The target was a Bacteroidota protein containing a general stress protein FMN-binding split barrel domain.

Target sequence: MNTQTAQETQAQILKNKILELQSALFFSESSSIVKLPTHVISEVEIDEEEQIWFVIPKPVQHIDAFDKEIPAKLDFFRKGMDFFVKVTGTAYIIADREEIDYHPTLSAEMKERMKGERVIAMKVRMQDMELVDNSPKPTRNWFQASRSQLSSWFF

Starting binder sequence: QDEYEERLREIAEYADTLLDVTARRLRRHGDSPEAKKEMFDLVTDAMADLVRALLELEEEERRRRRRQ

A model of the two together, with the target as the first chain:
Amino acid sequence: MNTQTAQETQAQILKNKILELQSALFFSESSSIVKLPTHVISEVEIDEEEQIWFVIPKPVQHIDAFDKEIPAKLDFFRKGMDFFVKVTGTAYIIADREEIDYHPTLSAEMKERMKGERVIAMKVRMQDMELVDNSPKPTRNWFQASRSQLSSWFF
Amino acid sequence: QDEYEERLREIAEYADTLLDVTARRLRRHGDSPEAKKEMFDLVTDAMADLVRALLELEEEERRRRRRQ
């Protein structure tokens, strides 16, 4: 007998919604060290560790904080859909090519995209997801992470 | 310039999506006062995100023009 918690099922539904939308408005929070440009990204993949993988255009300013945790927000949308998904989490710039090359579940297409000369490869570890659709209340899923740190800069 | 226009167009698609979702939600009947407040809060937050994206795009374009 298999029993799946309501939270696990809800998380999978929300991840499937993200994959249906694909397009997102990407934000990072300013710090004294790292600010990434706000940009619309067009294609994402999600791994089994609740990480969203994508690329952004290389910024004009120098970035030298590859190991830093960067608070991030992704607002997923698609023209014509009657829902959108808001994600908050921690962004990481991927400096280690082997992390990309040997990733067990990323598609070959994403791996090639991440190797582009004019992009920066990124992952975001999801900490909170909120689906806004035609239901009376938004559907929300909160993952393991320090909630207080994210709340202090987004809210 | 073509990059500026493309990024602006992409942000406009976010605005279109936000408007569509909001309009569909406003046509709903029977929502409790609590549900209406949650919808208003979500729309307000999304509008703030839209404004932030536009302001950052304009600041980046202003910096680019100074370098030329």

All structures and binding effects described here were computed, not measured.

## Trial 1: position 49

Predicted affinity for the variant with tryptophan in place of binder Asp49 went down sharply. On the second helix, the aspartate had lain against target Phe27, forming a salt bridge with Lys73 but sitting near the like-charged Asp75. The variant had no reliable bound arrangement, suggesting too little room for an indole ring. The starting design remained the parent sequence.

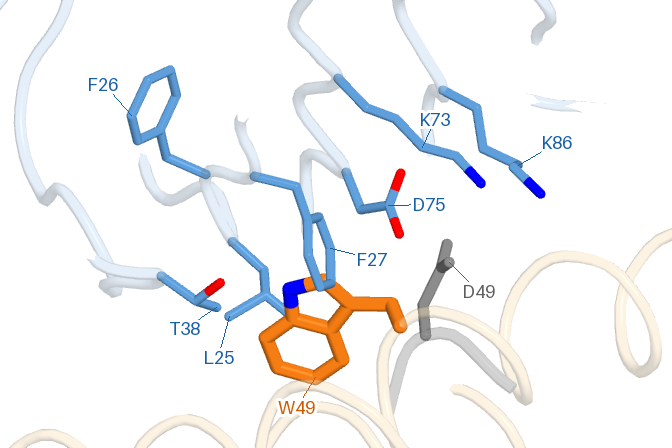
Tryptophan in place of Asp49, overlaid on the earlier pose near target Phe27, Lys73 and Asp75, with the old side chain gray, the new orange and target residues blue. These views use one predicted model apiece and draw its polar contacts as dashes; only those that persist from model to model count as bonds in the text.

## Trial 2: positions 7, 38 and 42

Glutamate in place of Arg7, aspartate in place of Glu38 and glutamate in place of Leu42 made predicted binding essentially no different. Position 7 traded a hydrogen bond to the target's Thr38 backbone for bonds to His39 and the Val40 backbone. The shorter Asp38 lost contact with target Pro138, while Glu42 kept leucine's packing but approached the negative target Glu130. Gains and losses may have cancelled, and nothing was kept.

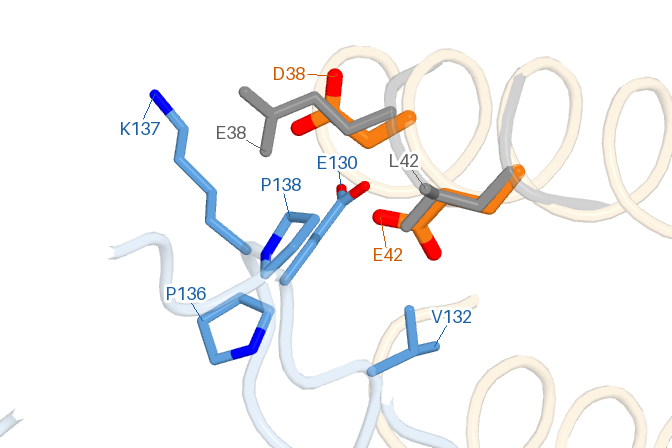
Glutamate in place of Leu42 and aspartate in place of Glu38, near target Glu130, Val132 and Pro138.

## Trial 3: positions 14, 45 and 67

When the binder took on tryptophan in place of Tyr14, isoleucine in place of Asp45 and asparagine in place of Arg67, the predicted result was a loss of binding. Tyr14, on the first helix, had rested against target Leu25 and Phe77 and hydrogen-bonded to Asp75. Asp45 had paired with target Lys73 and Lys86, which isoleucine cannot do; Arg67 had only grazed Val60. No dependable complex emerged to separate these effects.

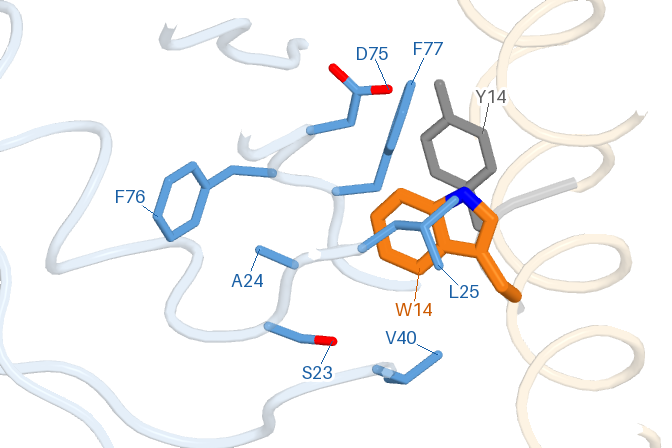
Tryptophan in place of Tyr14, near target Leu25, Asp75 and Phe77.

## Trial 4: position 10

Introduced into this binder, glutamine in place of Glu10 was a neutral change for predicted binding. Both similarly sized side chains leaned on target Val40, so the charge appeared dispensable. The parent sequence stayed.

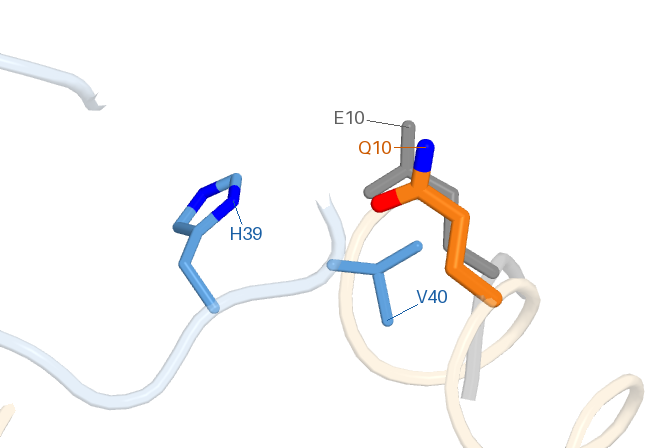
Glutamine in place of Glu10, beside target His39 and Val40.

## Trial 5: positions 42 and 53

Predicted affinity for the variant with asparagine in place of Leu42 and tryptophan in place of Ala53 fell steeply. Leu42 had touched target Val132 and Pro138, and Ala53 had fitted against Leu25 and Phe27. The variant could not be placed reliably. Crowding at the alanine's site was plausible, though neither mutation was tested alone.

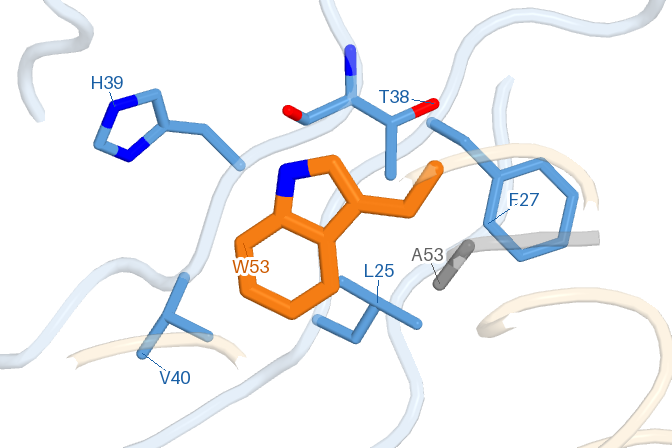
Tryptophan in place of Ala53, near target Leu25, Phe27 and Thr38.

## Trial 6: position 45

Glutamate in place of Asp45 left predicted binding about the same. The longer acid kept the salt bridge to target Lys86, exchanged Lys73 for Arg147 and reached Phe155, but approached Glu130. Either acid apparently suited this basic patch, and aspartate stayed.

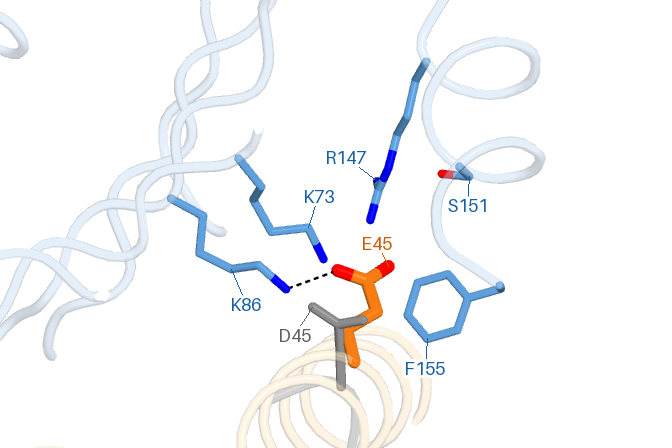
Glutamate in place of Asp45, among target Lys73, Lys86, Arg147 and Phe155.

## Trial 7: positions 14 and 21

With valine in place of Tyr14 and arginine in place of Val21, the predicted result was a large loss of binding. Val21 had nestled against target Asp82, Phe83 and Phe84, a partly aromatic site that might accommodate a long, charged residue poorly. Tyr14's ring and hydroxyl also disappeared, and no credible complex remained to show which mattered.

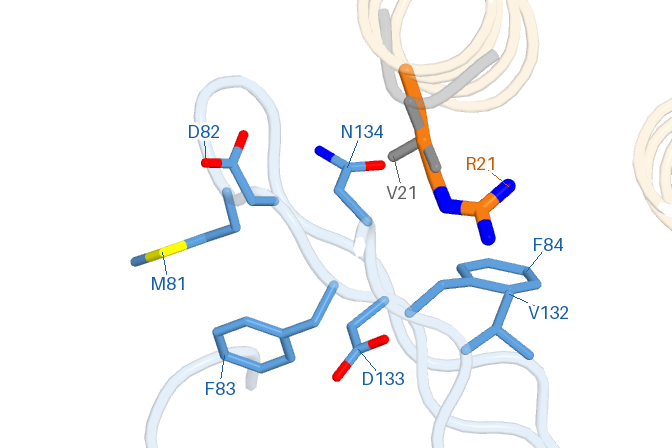
Arginine in place of Val21, near target Asp82, Phe83 and Phe84.

## Trial 8: positions 3, 10 and 21

Together, threonine in place of Glu3, tryptophan in place of Glu10 and leucine in place of Val21 were a setback for predicted binding. Position 3 made no lasting contact either way. Trp10 added target Phe77 to its Val40 contact, but Leu21 retained only Phe84. The binder shifted, perhaps to accommodate the extra bulk, and its Glu56 lost a salt bridge with target Lys35.

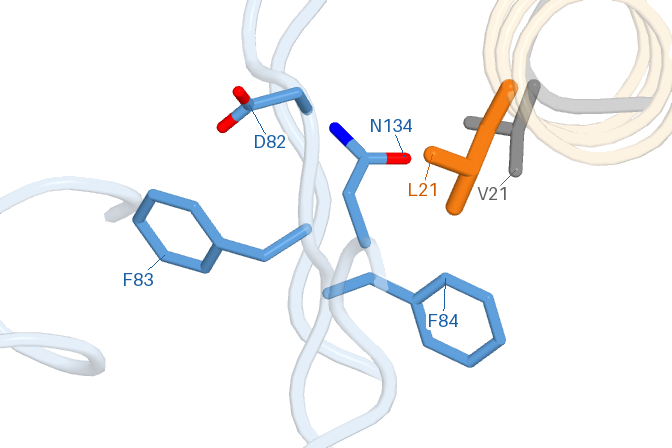
Leucine in place of Val21 near target Asp82, Phe83 and Phe84, with the old binder overlaid on the new pose.

## Trial 9: positions 18 and 50

Predicted affinity for the variant with valine in place of both Leu18 and Leu50 went up. Position 18 moved its contact from target Phe84 to Phe77, while position 50 stayed off the interface. Binder Val21 also reached target Phe77, and binder Arg25 bonded to the target's Asp82 backbone, although Tyr14 lost its side-chain bond to target Asp75. Smaller side chains may have let the helices settle better, but neither earned individual credit. This became the parent sequence.

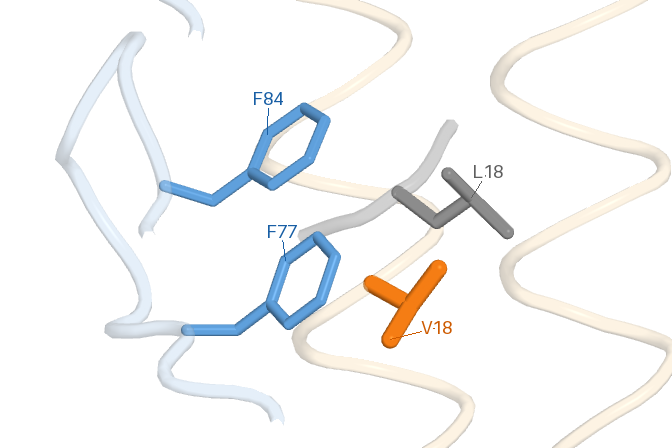
Valine in place of Leu18, near target Phe77 and Phe84.

## Trial 10: positions 7 and 14

Tryptophan in place of Arg7 and phenylalanine in place of Tyr14 made predicted binding weaker. Arg7 had hydrogen-bonded to the target's Thr38 backbone, and Tyr14 to its Asp75 backbone. The binder adopted a different pose in which neither replacement held the target, possibly because those polar anchors were gone.

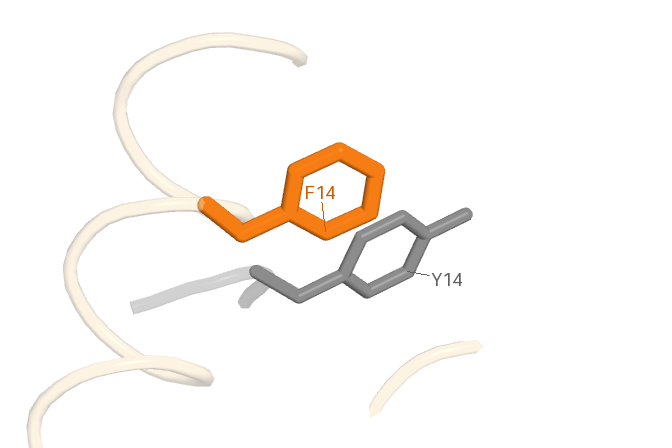
Phenylalanine in place of Tyr14, with the old binder overlaid on the new pose and no target residue near enough to draw.

## Trial 11: positions 11, 21 and 29

Given leucine in place of Ile11, glutamine in place of Val21 and tyrosine in place of His29, the binder was predicted to bind far more weakly. Position 11 remained marginal. Gln21 left target Phe77 and bonded to the backbone of Arg78, Met81 and Phe83, while Tyr29 gripped Asn134 to Pro136, a loop histidine had barely reached. Binder Tyr14 and Val18 lost packing on target Val40 and Phe77, respectively. The new hydrogen bonds may not have repaid the lost nonpolar fit.

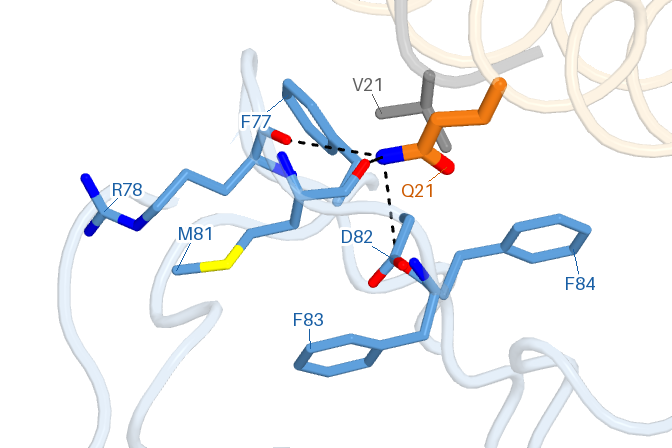
Glutamine in place of Val21, among target Phe77, Arg78, Met81 and Phe83.

## Trial 12: position 49

Asparagine in place of Asp49 was an improvement for predicted binding. It gave up the salt bridge with target Lys73, but ended the like-charge pairing with Asp75 and packed against Leu25 as well as Phe27. Binder Arg64 and Arg67 also engaged target Val60. Considering tryptophan's earlier result, the site seemed to prefer a small, neutral residue. This became the parent sequence.

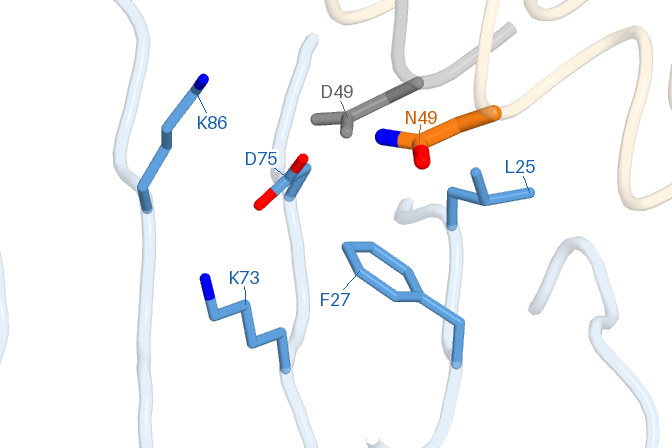
Asparagine in place of Asp49, near target Leu25, Phe27, Lys73 and Asp75.

## Trial 13: positions 14, 52 and 56

Predicted affinity for the variant with histidine in place of Tyr14, alanine in place of Arg52 and phenylalanine in place of Glu56 went down. His14 touched target Asp75 but lost Val40. Ala52 forfeited arginine's hydrogen bonds to target Ser28 and Thr38. Phe56 replaced glutamate's bonds to target Thr38 with packing there and on Pro37 and Gln61. The binder shifted, and the lost polar contacts may have outweighed that packing.

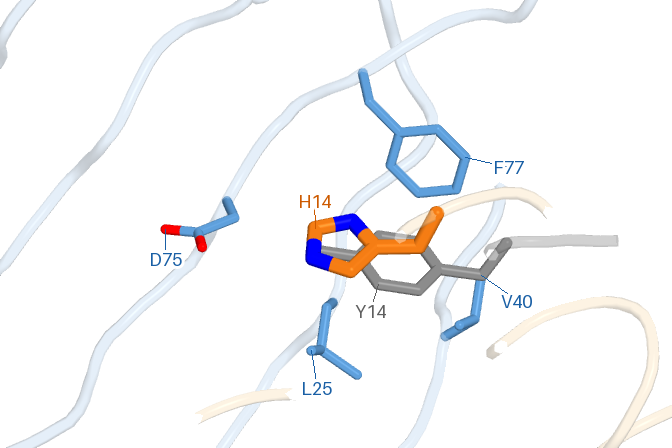
Histidine in place of Tyr14, near target Leu25, Val40, Asp75 and Phe77.

## Trial 14: positions 14, 56 and 63

Asparagine in place of Tyr14, glutamine in place of Glu56 and glutamate in place of Arg63 made predicted binding much weaker. Asn14 bonded to the target's Asp75 backbone but lost Val40. Gln56 held target Thr38's side chain without its backbone, and position 63 lost its faint contact. The binder shifted, loosening its hold on target Arg78 and Lys79. A polar group alone seemed a poor substitute for tyrosine, though the mutations were not separated.

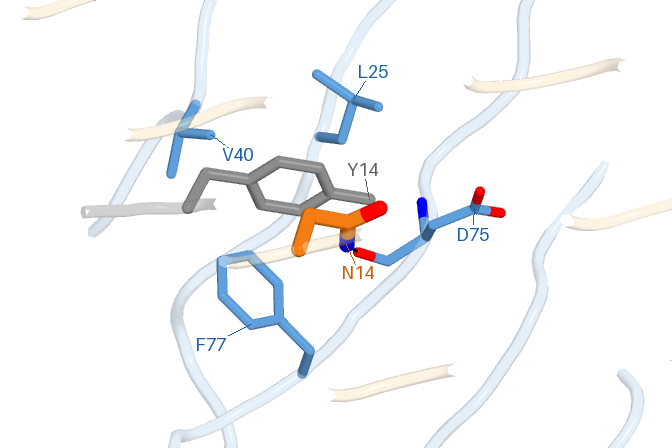
Asparagine in place of Tyr14, near target Leu25, Val40, Asp75 and Phe77.

## Trial 15: positions 14, 42 and 60

When the binder took on phenylalanine in place of Tyr14, tyrosine in place of Leu42 and glutamine in place of Glu60, the predicted result was a severe loss of binding. Phe14 preserved and extended tyrosine's packing. Tyr42 left target Phe77 but spread across Lys86, Val132 and Pro138 and bonded to Glu130. Gln60 lost glutamate's hold on target Val60. These mixed changes did not readily explain so large a drop.

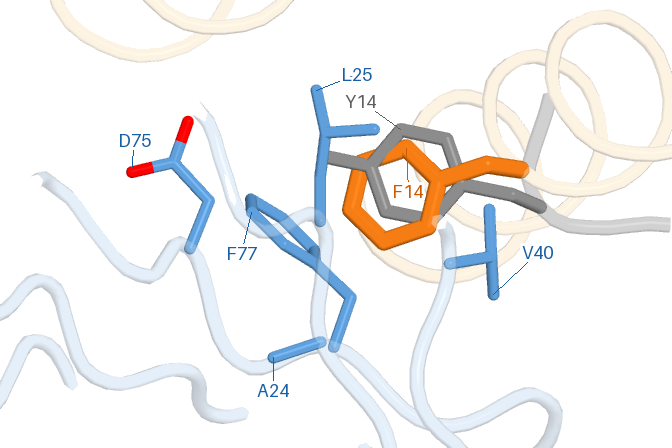
Phenylalanine in place of Tyr14, near target Ala24, Leu25, Val40, Asp75 and Phe77.

## Trial 16: position 14

Introduced alone, valine in place of Tyr14 was a major setback for predicted binding. Tyrosine had spanned target Leu25, Val40 and Phe77, whereas the variant found no convincing placement. Valine was probably too short to cover this hydrophobic patch, which might also have accounted for trial 7.

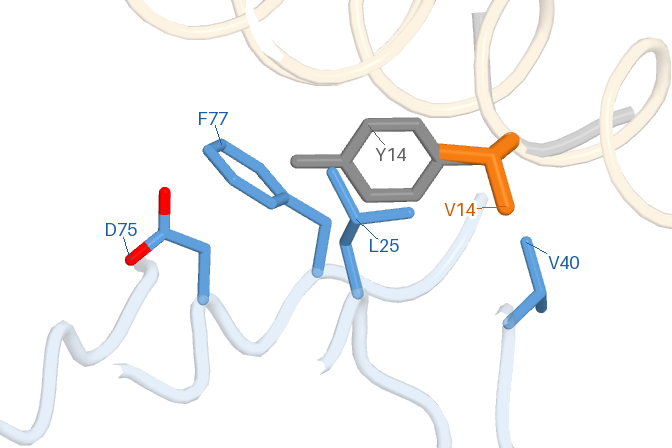
Valine in place of Tyr14, overlaid on the earlier pose near target Leu25, Val40, Asp75 and Phe77.

## Trial 17: positions 48, 56 and 63

Predicted affinity for the variant with glutamine in place of Ala48, aspartate in place of Glu56 and glutamate in place of Arg63 went up. Position 48 stayed clear of the target. Asp56 kept the hydrogen bonds to target Thr38 and added packing against it and Pro37, while Glu63 settled onto Val60 and Gln61, which arginine had only brushed. The shorter acid may have allowed a closer approach, but no mutation was isolated. All three were kept.

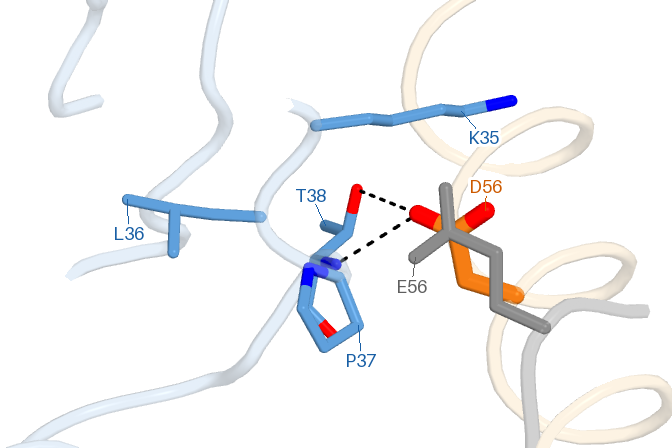
Aspartate in place of Glu56, near target Lys35, Pro37 and Thr38.

## What the target wants

The best design came from trial 17 and was predicted to bind far better than the start. It carried Val18, Gln48, Asn49, Val50, Asp56 and Glu63.

Final binder sequence: QDEYEERLREIAEYADTVLDVTARRLRRHGDSPEAKKEMFDLVTDAMQNVVRALLDLEEEERERRRRQ

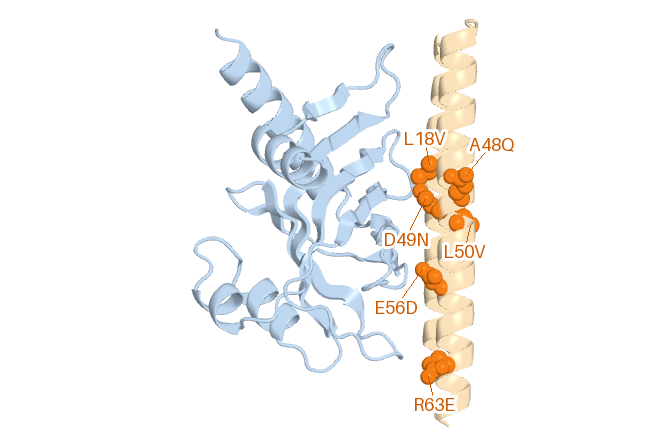
The final complex, with the target pale blue, the binder pale orange and side chains differing from the start as orange spheres.

On the binder's first helix, the predictions favored tyrosine at position 14, covering target Leu25 and Phe77 and bonding to Asp75. Every variant replacing it fared worse, although only valine was tested alone. Compact valines at binder positions 18 and 21 suited target Phe84 and its surroundings, while binder Arg7 and Arg25 supplied hydrogen bonds to the target backbone.

On the second helix, the predictions favored a small, neutral amide at position 49, against target Phe27 and Asp75. The best model also had an acid at 45 for target Lys86, arginine at 52 for the Ser28 backbone, and alanine at 53 and a short acid at 56 against Thr38, with the helix's far end resting on target Val60.

The predictions argued against bulk or negative charge at binder position 49 and against shrinking Tyr14. Less certainly, since those mutations came in groups, they disfavored enlarging Val21 or Ala53.